Student: An arginine on a target helix sits among several of the binder's side chains. The target is the C-terminal domain of the bacterial replication initiator DnaA, and the binder is a nanobody.

The target sequence is: MPDIFHAVDSVFGNDPTLARVLKIYLCRQHTVEKLKVIGTNFGISASAVSHACKRVTDRIRINSKLRKKIEKINKKLNRSRSKT

The starting nanobody is: QVQLVESGGGSAQPGGSLRLSCAVSGSTSSIDAVGWFRQAPGKQRELVARIYSLGGEKNYADSVKGRFTISRDNGWNTVYLQSNSLKPEDSAVYYCNVDLFYSETGPGGDYWGQGTQVTVSS

Predicted starting complex, target first:
């Protein structure tokens, strides 16, 4: 998870609300952790994690600028993991 | 927790304008969307306009497109509905609504203000 948080902050660090919800989303996308475990890292329930992820997915689908920024983060994460 | 206080309602003549305000306080870090809904007597509450925090997208009901504009001020402290070219059919109680990505203590929920009356004379 720390590599995910760093990557999000590098793109969205000046928007704390946006960065936090994207960290939740990307933890769900890039880890095998259960929703409850992800939620514990953010002080929220598993249901809250599920709700947040659904909302972010819907927003990415319809907002191309947001989608491109998410792709940039995914690229950073994949590149970091490949070199390790 | 989020608290909402609407203001700016009142009477207008047809073709007039009103600017509704929603003061948002409390825990605003998980806001997904802020919206304006309205309910006329004997009708179901309907969405008028919504603005999203993620990406800044705005949605409008077809009946208000081109006449109403939703906007926000710094940091989601105030959300506005600029209501131009008002018609008698716009008469309703207007409600501010905040929808959260999540709640810290449980499932995400939505919050409503008390409402502000808009009356457009015929």
């Amino acid at each position: 998870m720390p590599d995910i948080f760093h990557a999000v902050d590098s793109v969205f660090g000046n928007d704390p609300t946006l960065a936090r919800v994207l960290k939740i989303y990307l933890c769900r996308q890039h880890t095998v952790e259960k929703l409850k475990v992800i939620g514990t890292n953010f002080g929220i329930s598993a249901s809250a994690v599920s709700h947040a992820c659904k909302r972010v997915t819907d927003r990415i689908r319809i907002n191309s600028k947001l989608r491109k920024k998410i792709e940039k983060i995914n690229k950073k994460l994949n590149r970091s993991r490949s070199k390790t | 927790q989020v608290q909402l206080v609407e203001s700016g309602g009142g009477s207008a003549q047809p073709g007039g304008s009103l600017r509704l305000s929603c003061a948002v306080s409390g825990s605003t870090s998980s806001i997904d969307a802020v919206g304006w809904f309205r309910q006329a007597p004997g009708k179901q509450r309907e969405l008028v306009a919504r603005i999203y925090s993620l990406g800044g997208e705005k949605n409008y009901a077809d009946s208000v497109k081109g006449r109403f504009t939703i906007s926000r001020d710094n940091g989601w402290n105030t959300v506005y509905l600029q209501s131009n070219s008002l018609k008698p059919e716009d008469s309703a109680v207007y409600y501010c609504n905040v929808d959260l990505f999540y709640s810290e203590t449980g499932p995400g929920g939505d919050y409503w203000g008390q409402g502000t009356q808009v009356t457009v004379s015929s």

Where does that arginine fit in?

Tutor: It is Arg59, numbering each chain sequentially, which also applies to the nanobody. The binder's Asp32, Tyr52 and Leu54 surround it, while CDR3 reaches the target's Arg55 and a nearby nonpolar surface. All structures and binding changes here are computed, and none is confirmed by measurement. Each design is compared with the reference, the best one so far.

Student: Does the binder bind better with p.Leu54Gln?

Tutor: No, it is predicted to be far worse. In CDR2, Leu54 rests against the target's Leu18, Val56, Arg59 and Leu66. With glutamine, no reliable pose emerges, probably because a polar amide suits that greasy pocket poorly.

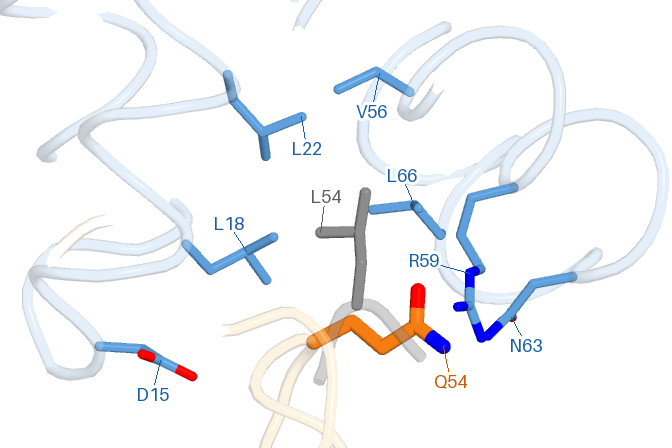
The p.Leu54Gln edit near target Leu18, Val56 and Leu66, with the old side chain gray, the new one orange and target residues blue. These views use one predicted model apiece and draw its polar contacts as dashes; the description keeps to bonds found in a majority of the models.

Student: In what direction, if any, would p.Asp32Asn move binding?

Tutor: Upward, by prediction, so this becomes the reference. CDR1's Asp32 forms salt bridges with the target's Arg55 and Arg59, which neutral asparagine only grazes. However, Arg59 gains a salt bridge from binder Glu57, which leaves target Ile62, and a backbone hydrogen bond from Leu54. Binder Phe101 also gains a backbone hydrogen bond with target Ala52. Removing the charge may let the other loops settle better.

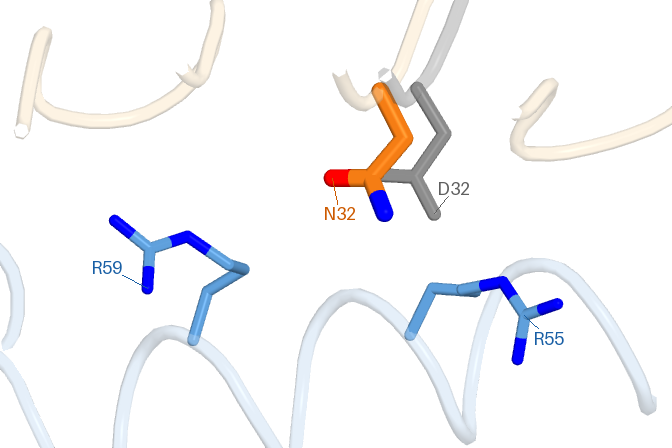
The p.Asp32Asn edit beside target Arg55 and Arg59.

Student: Would p.Ser29Gly + p.Gly108Gln strengthen the grip?

Tutor: Yes, the computed gain is large, and both edits carry forward. Position 29 in CDR1 skims target Thr17 either way. In CDR3, Gly108 hardly reaches target His51, whereas glutamine lies against Ser47, Ala48 and His51. That added surface plausibly outweighs the packing lost by binder Leu54 and Pro107, though neither edit is tested alone.

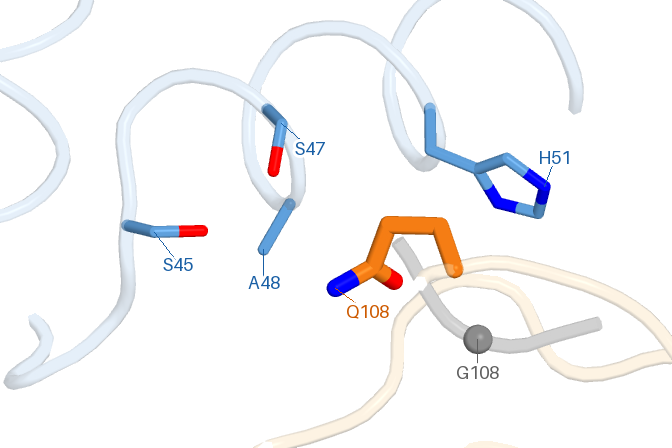
The p.Gly108Gln edit with target Ser47, Ala48 and His51.

Student: Would p.Tyr52Gly + p.Phe101Tyr be preferred over the reference?

Tutor: No, the reference is predicted to bind far better. Binder Tyr52 leans on target Arg59, and Phe101 nestles among target Val21, Ala52, Arg55 and Val56. The variant has no dependable pose. Removing one ring and adding a hydroxyl to another in largely nonpolar surroundings could each be costly.

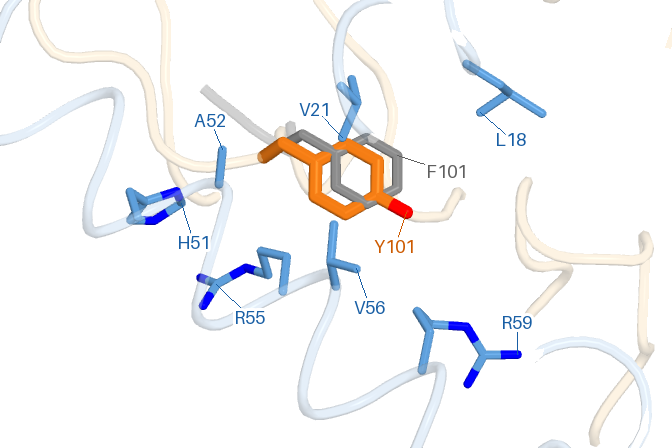
The p.Phe101Tyr edit, overlaid on the earlier pose, near target Val21, Arg55 and Val56.

Student: Is binding better with p.Gly29Tyr + p.Leu54Tyr?

Tutor: No, much worse in the model, and the pose shifts. Tyr29 trades glycine's light touch on target Thr17 for no stable contact. Tyr54 gives up leucine's pocket, including target Leu18, Leu22 and Leu66, and only brushes Arg59 and Ile60. The ring may be too bulky to fit.

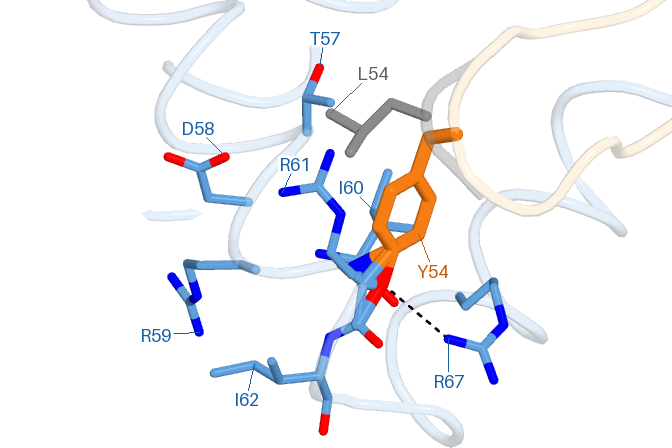
The p.Leu54Tyr edit near target Arg59 and Ile60, with the old binder overlaid on the new pose.

Student: Which way would p.Tyr52Ile + p.Phe101Leu move binding?

Tutor: Sharply downward, the prediction says. The binder's rings against target Arg59 and the Val21 and Val56 patch give way to aliphatic chains, and no convincing pose remains. Hydrophobicity alone seems insufficient at one or both positions.

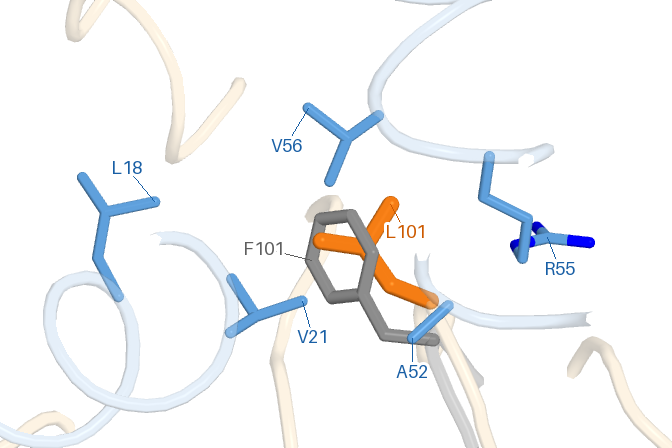
The p.Phe101Leu edit among target Val21, Ala52, Arg55 and Val56.

Student: Would p.Glu57Trp + p.Ser103Tyr tighten the hold?

Tutor: No, it is expected to weaken it greatly. CDR2's Glu57 pairs with target Arg59 and hydrogen-bonds to Asn63, while CDR3's Ser103 just grazes target Ala48. The variant cannot be placed with confidence. Tryptophan cannot form that salt bridge, and either new ring might crowd the interface.

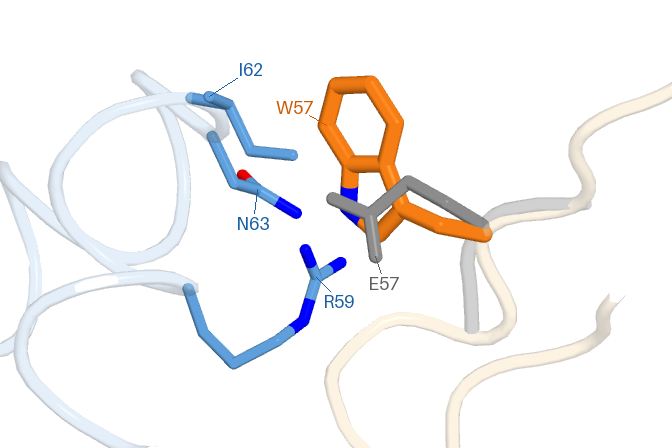
The p.Glu57Trp edit, overlaid on the earlier pose, near target Arg59 and Asn63.

Student: Would p.Ser30Tyr + p.Leu100Thr be the preferred design?

Tutor: No, the model strongly favors the reference. Binder Ser30 skims target Thr17, and tyrosine adds only a faint touch on Arg20. Binder Thr100 exchanges leucine's slight contacts with target His51 and Arg55 for a backbone hydrogen bond to His51. These contacts do not explain so large a loss.

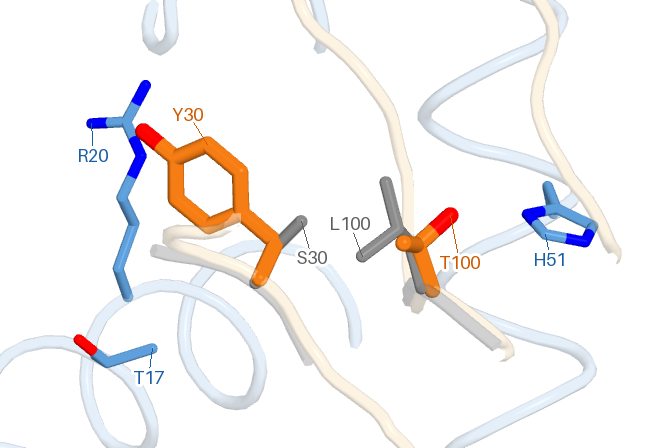
The p.Ser30Tyr + p.Leu100Thr edits with target Thr17, Arg20 and His51.

Student: Does the nanobody bind better with p.Gly106Leu?

Tutor: No, predicted binding is about the same, so the reference stays. Gly106 in CDR3 has no lasting target contact, and leucine merely brushes the target's Ser45 and Ser47. It probably buries too little surface to matter.

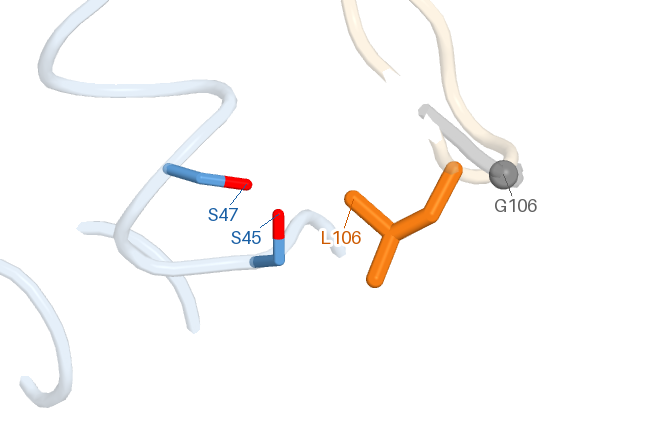
The p.Gly106Leu edit near target Ser45 and Ser47.

Student: Where would p.Ser30Gly + p.Glu57Asp take binding?

Tutor: Upward in the calculation, making this the new reference. Position 30 still skims target Thr17. The shorter Asp57 stops packing against target Asn63 but keeps its hydrogen bond there and the salt bridge to Arg59. Binder Leu54 regains target Val56, and Phe101 reaches target Leu18. Together, the smaller residues may let these hydrophobic side chains sit deeper.

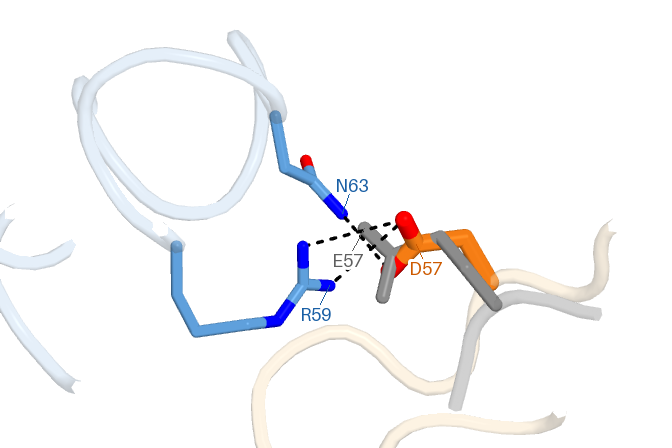
The p.Glu57Asp edit with target Arg59 and Asn63.

Student: Would p.Gly29Ser + p.Tyr52Asp strengthen the grip?

Tutor: No, the modelled grip is far weaker, with no trustworthy pose. Binder Gly29 only grazes target Val21, and serine there is compatible with the starting pose. That points suspicion at position 52, where aspartate complements the charge of target Arg59 but lacks tyrosine's broad face.

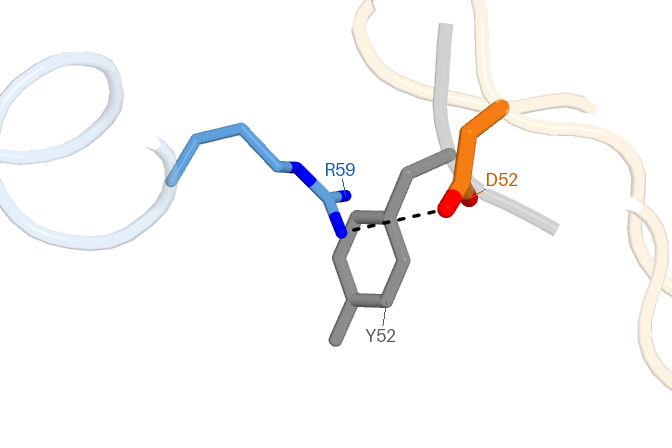
The p.Tyr52Asp edit beside target Arg59.

Student: Would p.Tyr52Arg + p.Leu54Tyr win out over the reference?

Tutor: No, the reference is predicted to be far ahead. Both binder residues normally press on target Arg59, and the variant finds no settled pose. Arg52 would bring like charges together, while Tyr54 may again overfill leucine's pocket.

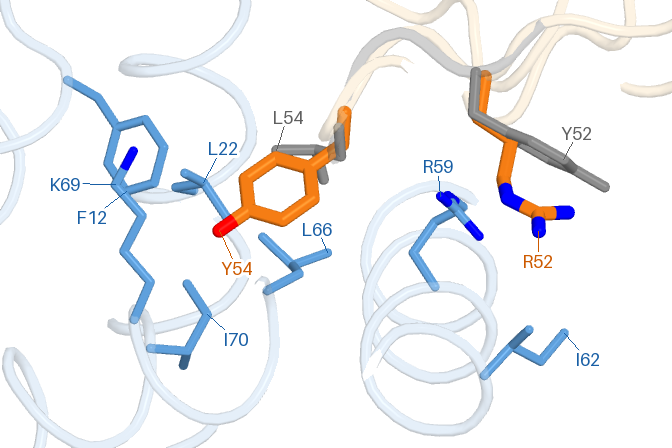
The p.Tyr52Arg + p.Leu54Tyr edits, overlaid on the earlier pose, near target Leu22, Arg59 and Leu66.

Student: Does p.Gly30Leu make it bind better?

Tutor: No, the prediction is worse. Glycine scarcely meets target Thr17, whereas leucine packs against Thr17, Arg20 and Val21, so more contact does not guarantee improvement. Perhaps CDR1 needs a small or flexible residue here, which would also fit the design containing Tyr30.

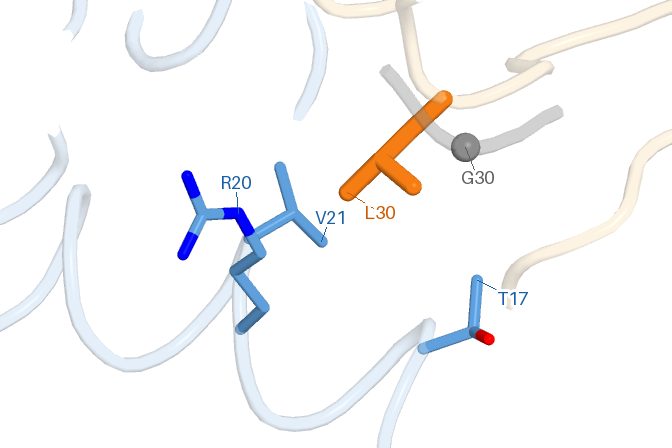
The p.Gly30Leu edit against target Thr17, Arg20 and Val21.

Student: In what direction would p.Tyr102Trp + p.Gln108Leu shift binding?

Tutor: Downward, as modelled. Binder Tyr102 hydrogen-bonds to target Arg20 and lies against Ile24, Ile44, Ala48 and Ala52. Tryptophan packs on Arg20 and Val21 and keeps the isoleucines, but loses the hydrogen bond and the alanines. Binder Leu108 covers much the same patch as glutamine. The backbones of Leu108 and Leu100 now bond to target His51, while Phe101 loses its own bond there and its contact with target Leu18. CDR3 seems to fit less well overall.

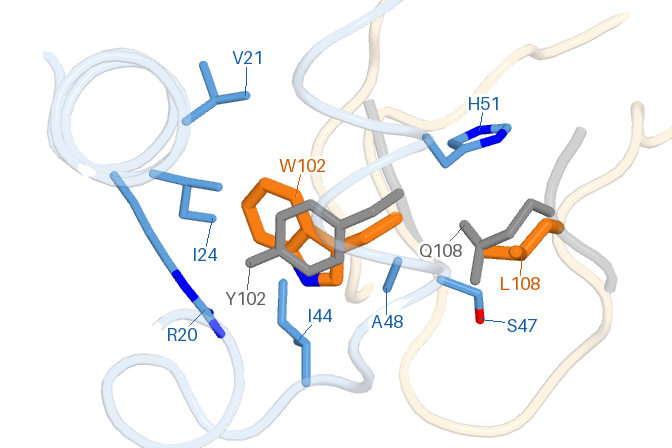
The p.Tyr102Trp + p.Gln108Leu edits near target Arg20, Ile24, Ile44 and His51.

Student: Would p.Leu54Asn + p.Glu104Lys give a firmer grip?

Tutor: No, a much weaker one is predicted, without a credible pose. Asn54 brings an amide to the hydrophobic pocket, as glutamine does. CDR3's Glu104 lightly touches target Arg20 and Ile44, so lysine could also be repelled by that arginine.

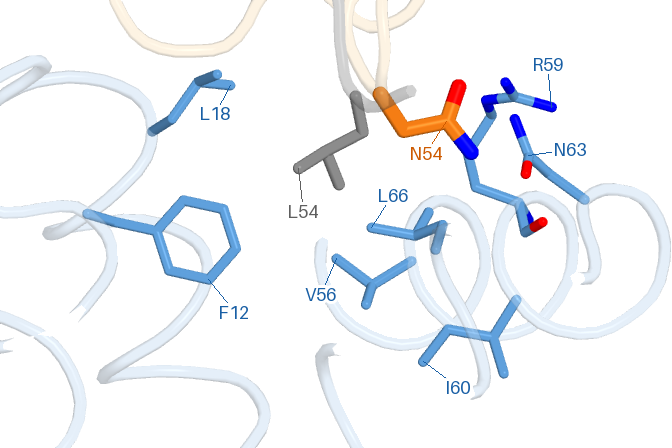
The p.Leu54Asn edit, overlaid on the earlier pose, near target Leu18, Val56 and Leu66.

Student: Would p.Phe101Tyr + p.Ser103Leu be preferred?

Tutor: No, the reference is computed to bind far better. Binder Tyr101 keeps the backbone hydrogen bonds and most packing, exchanging target Leu18 for Ala52. Position 103 still only grazes target Ala48. Burying a hydroxyl may be costly, but the contacts alone hardly account for the drop.

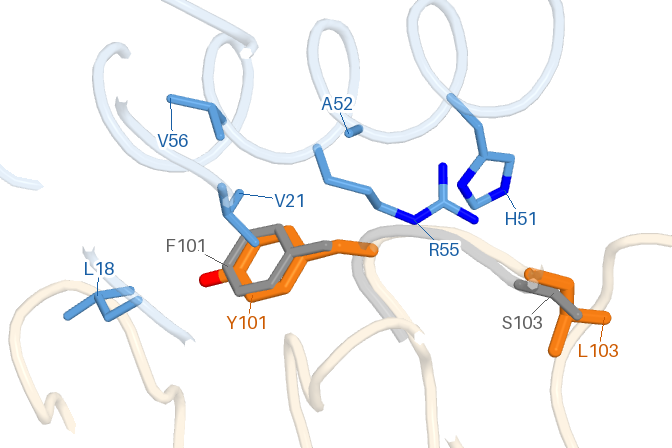
The p.Phe101Tyr + p.Ser103Leu edits near target Leu18, Val21, Ala52 and Val56.

Student: Is the target bound better with p.Tyr52Glu + p.Leu54Val?

Tutor: No, far worse by prediction. Binder Glu52 keeps contact with target Arg59 and adds a salt bridge, but Asp57 loses its links to Arg59 and Asn63. The smaller Val54 no longer reaches target Leu22 or Val56, and its backbone bond to Arg59 goes. New hydrogen bonds from binder Asn32 and Leu100 apparently cannot compensate.

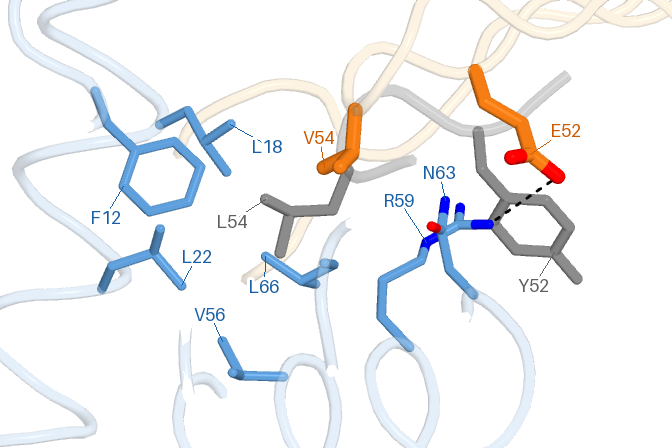
The p.Tyr52Glu + p.Leu54Val edits near target Leu22, Val56 and Arg59.

Student: How would p.Asp57Glu + p.Leu100Phe move binding?

Tutor: Downward, in the prediction. Binder Glu57 keeps the bonds to target Arg59 and Asn63 and packs on Asn63 again. Phe100, like leucine, only skims target His51 and Arg55. Binder Phe101 loses target Leu18, which hints that the shorter acid seats the binder better, though Phe100 could be responsible.

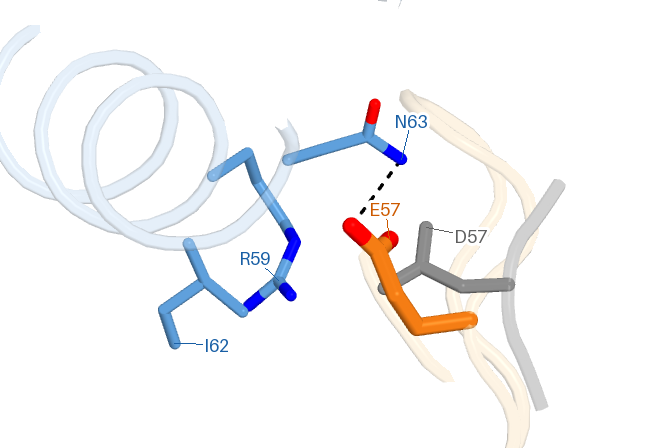
The p.Asp57Glu edit with target Arg59 and Asn63.

Student: Which design is best overall?

Tutor: The one carrying p.Ser29Gly + p.Ser30Gly + p.Asp32Asn + p.Glu57Asp + p.Gly108Gln. It is predicted to bind far better than the start, with a confidently modelled interface.

Its sequence is: QVQLVESGGGSAQPGGSLRLSCAVSGSTGGINAVGWFRQAPGKQRELVARIYSLGGDKNYADSVKGRFTISRDNGWNTVYLQSNSLKPEDSAVYYCNVDLFYSETGPQGDYWGQGTQVTVSS

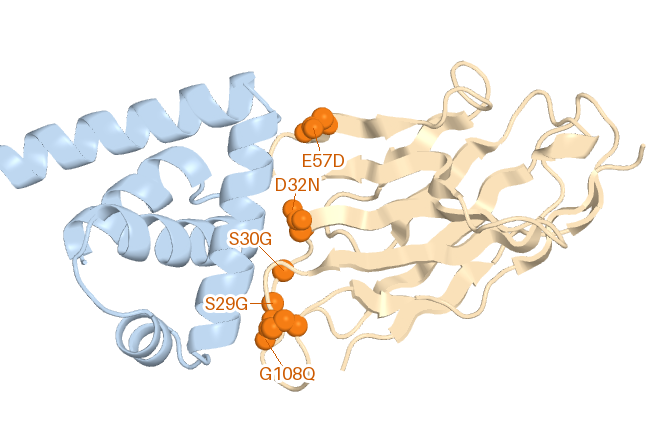
The whole final complex, with the target pale blue, the binder pale orange and side chains that differ from the start as orange spheres.

Student: What does this target want from a binder?

Tutor: The predictions favor three hydrophobic anchors: Leu54 in the pocket around target Leu18, Leu22, Val56 and Leu66, Phe101 against target Val21 and Val56, and Tyr102 against target Ile24 and Ile44 with a hydrogen bond to Arg20. Target Arg59 is best served by the ring of Tyr52 and the short acid Asp57, and target Arg55 by Asp99 and a neutral Asn32. Gln108 extends the interface over target Ala48 and His51, while positions 29 and 30 do best small.

The predictions argue against polar, larger or smaller replacements for Leu54, against swapping the rings at 52, 101 and 102, and against bulk at 30. Much of that evidence comes from paired edits, so the clearest single lessons are to keep an amide out of position 54, prefer asparagine to aspartate at 32, and avoid leucine at 30.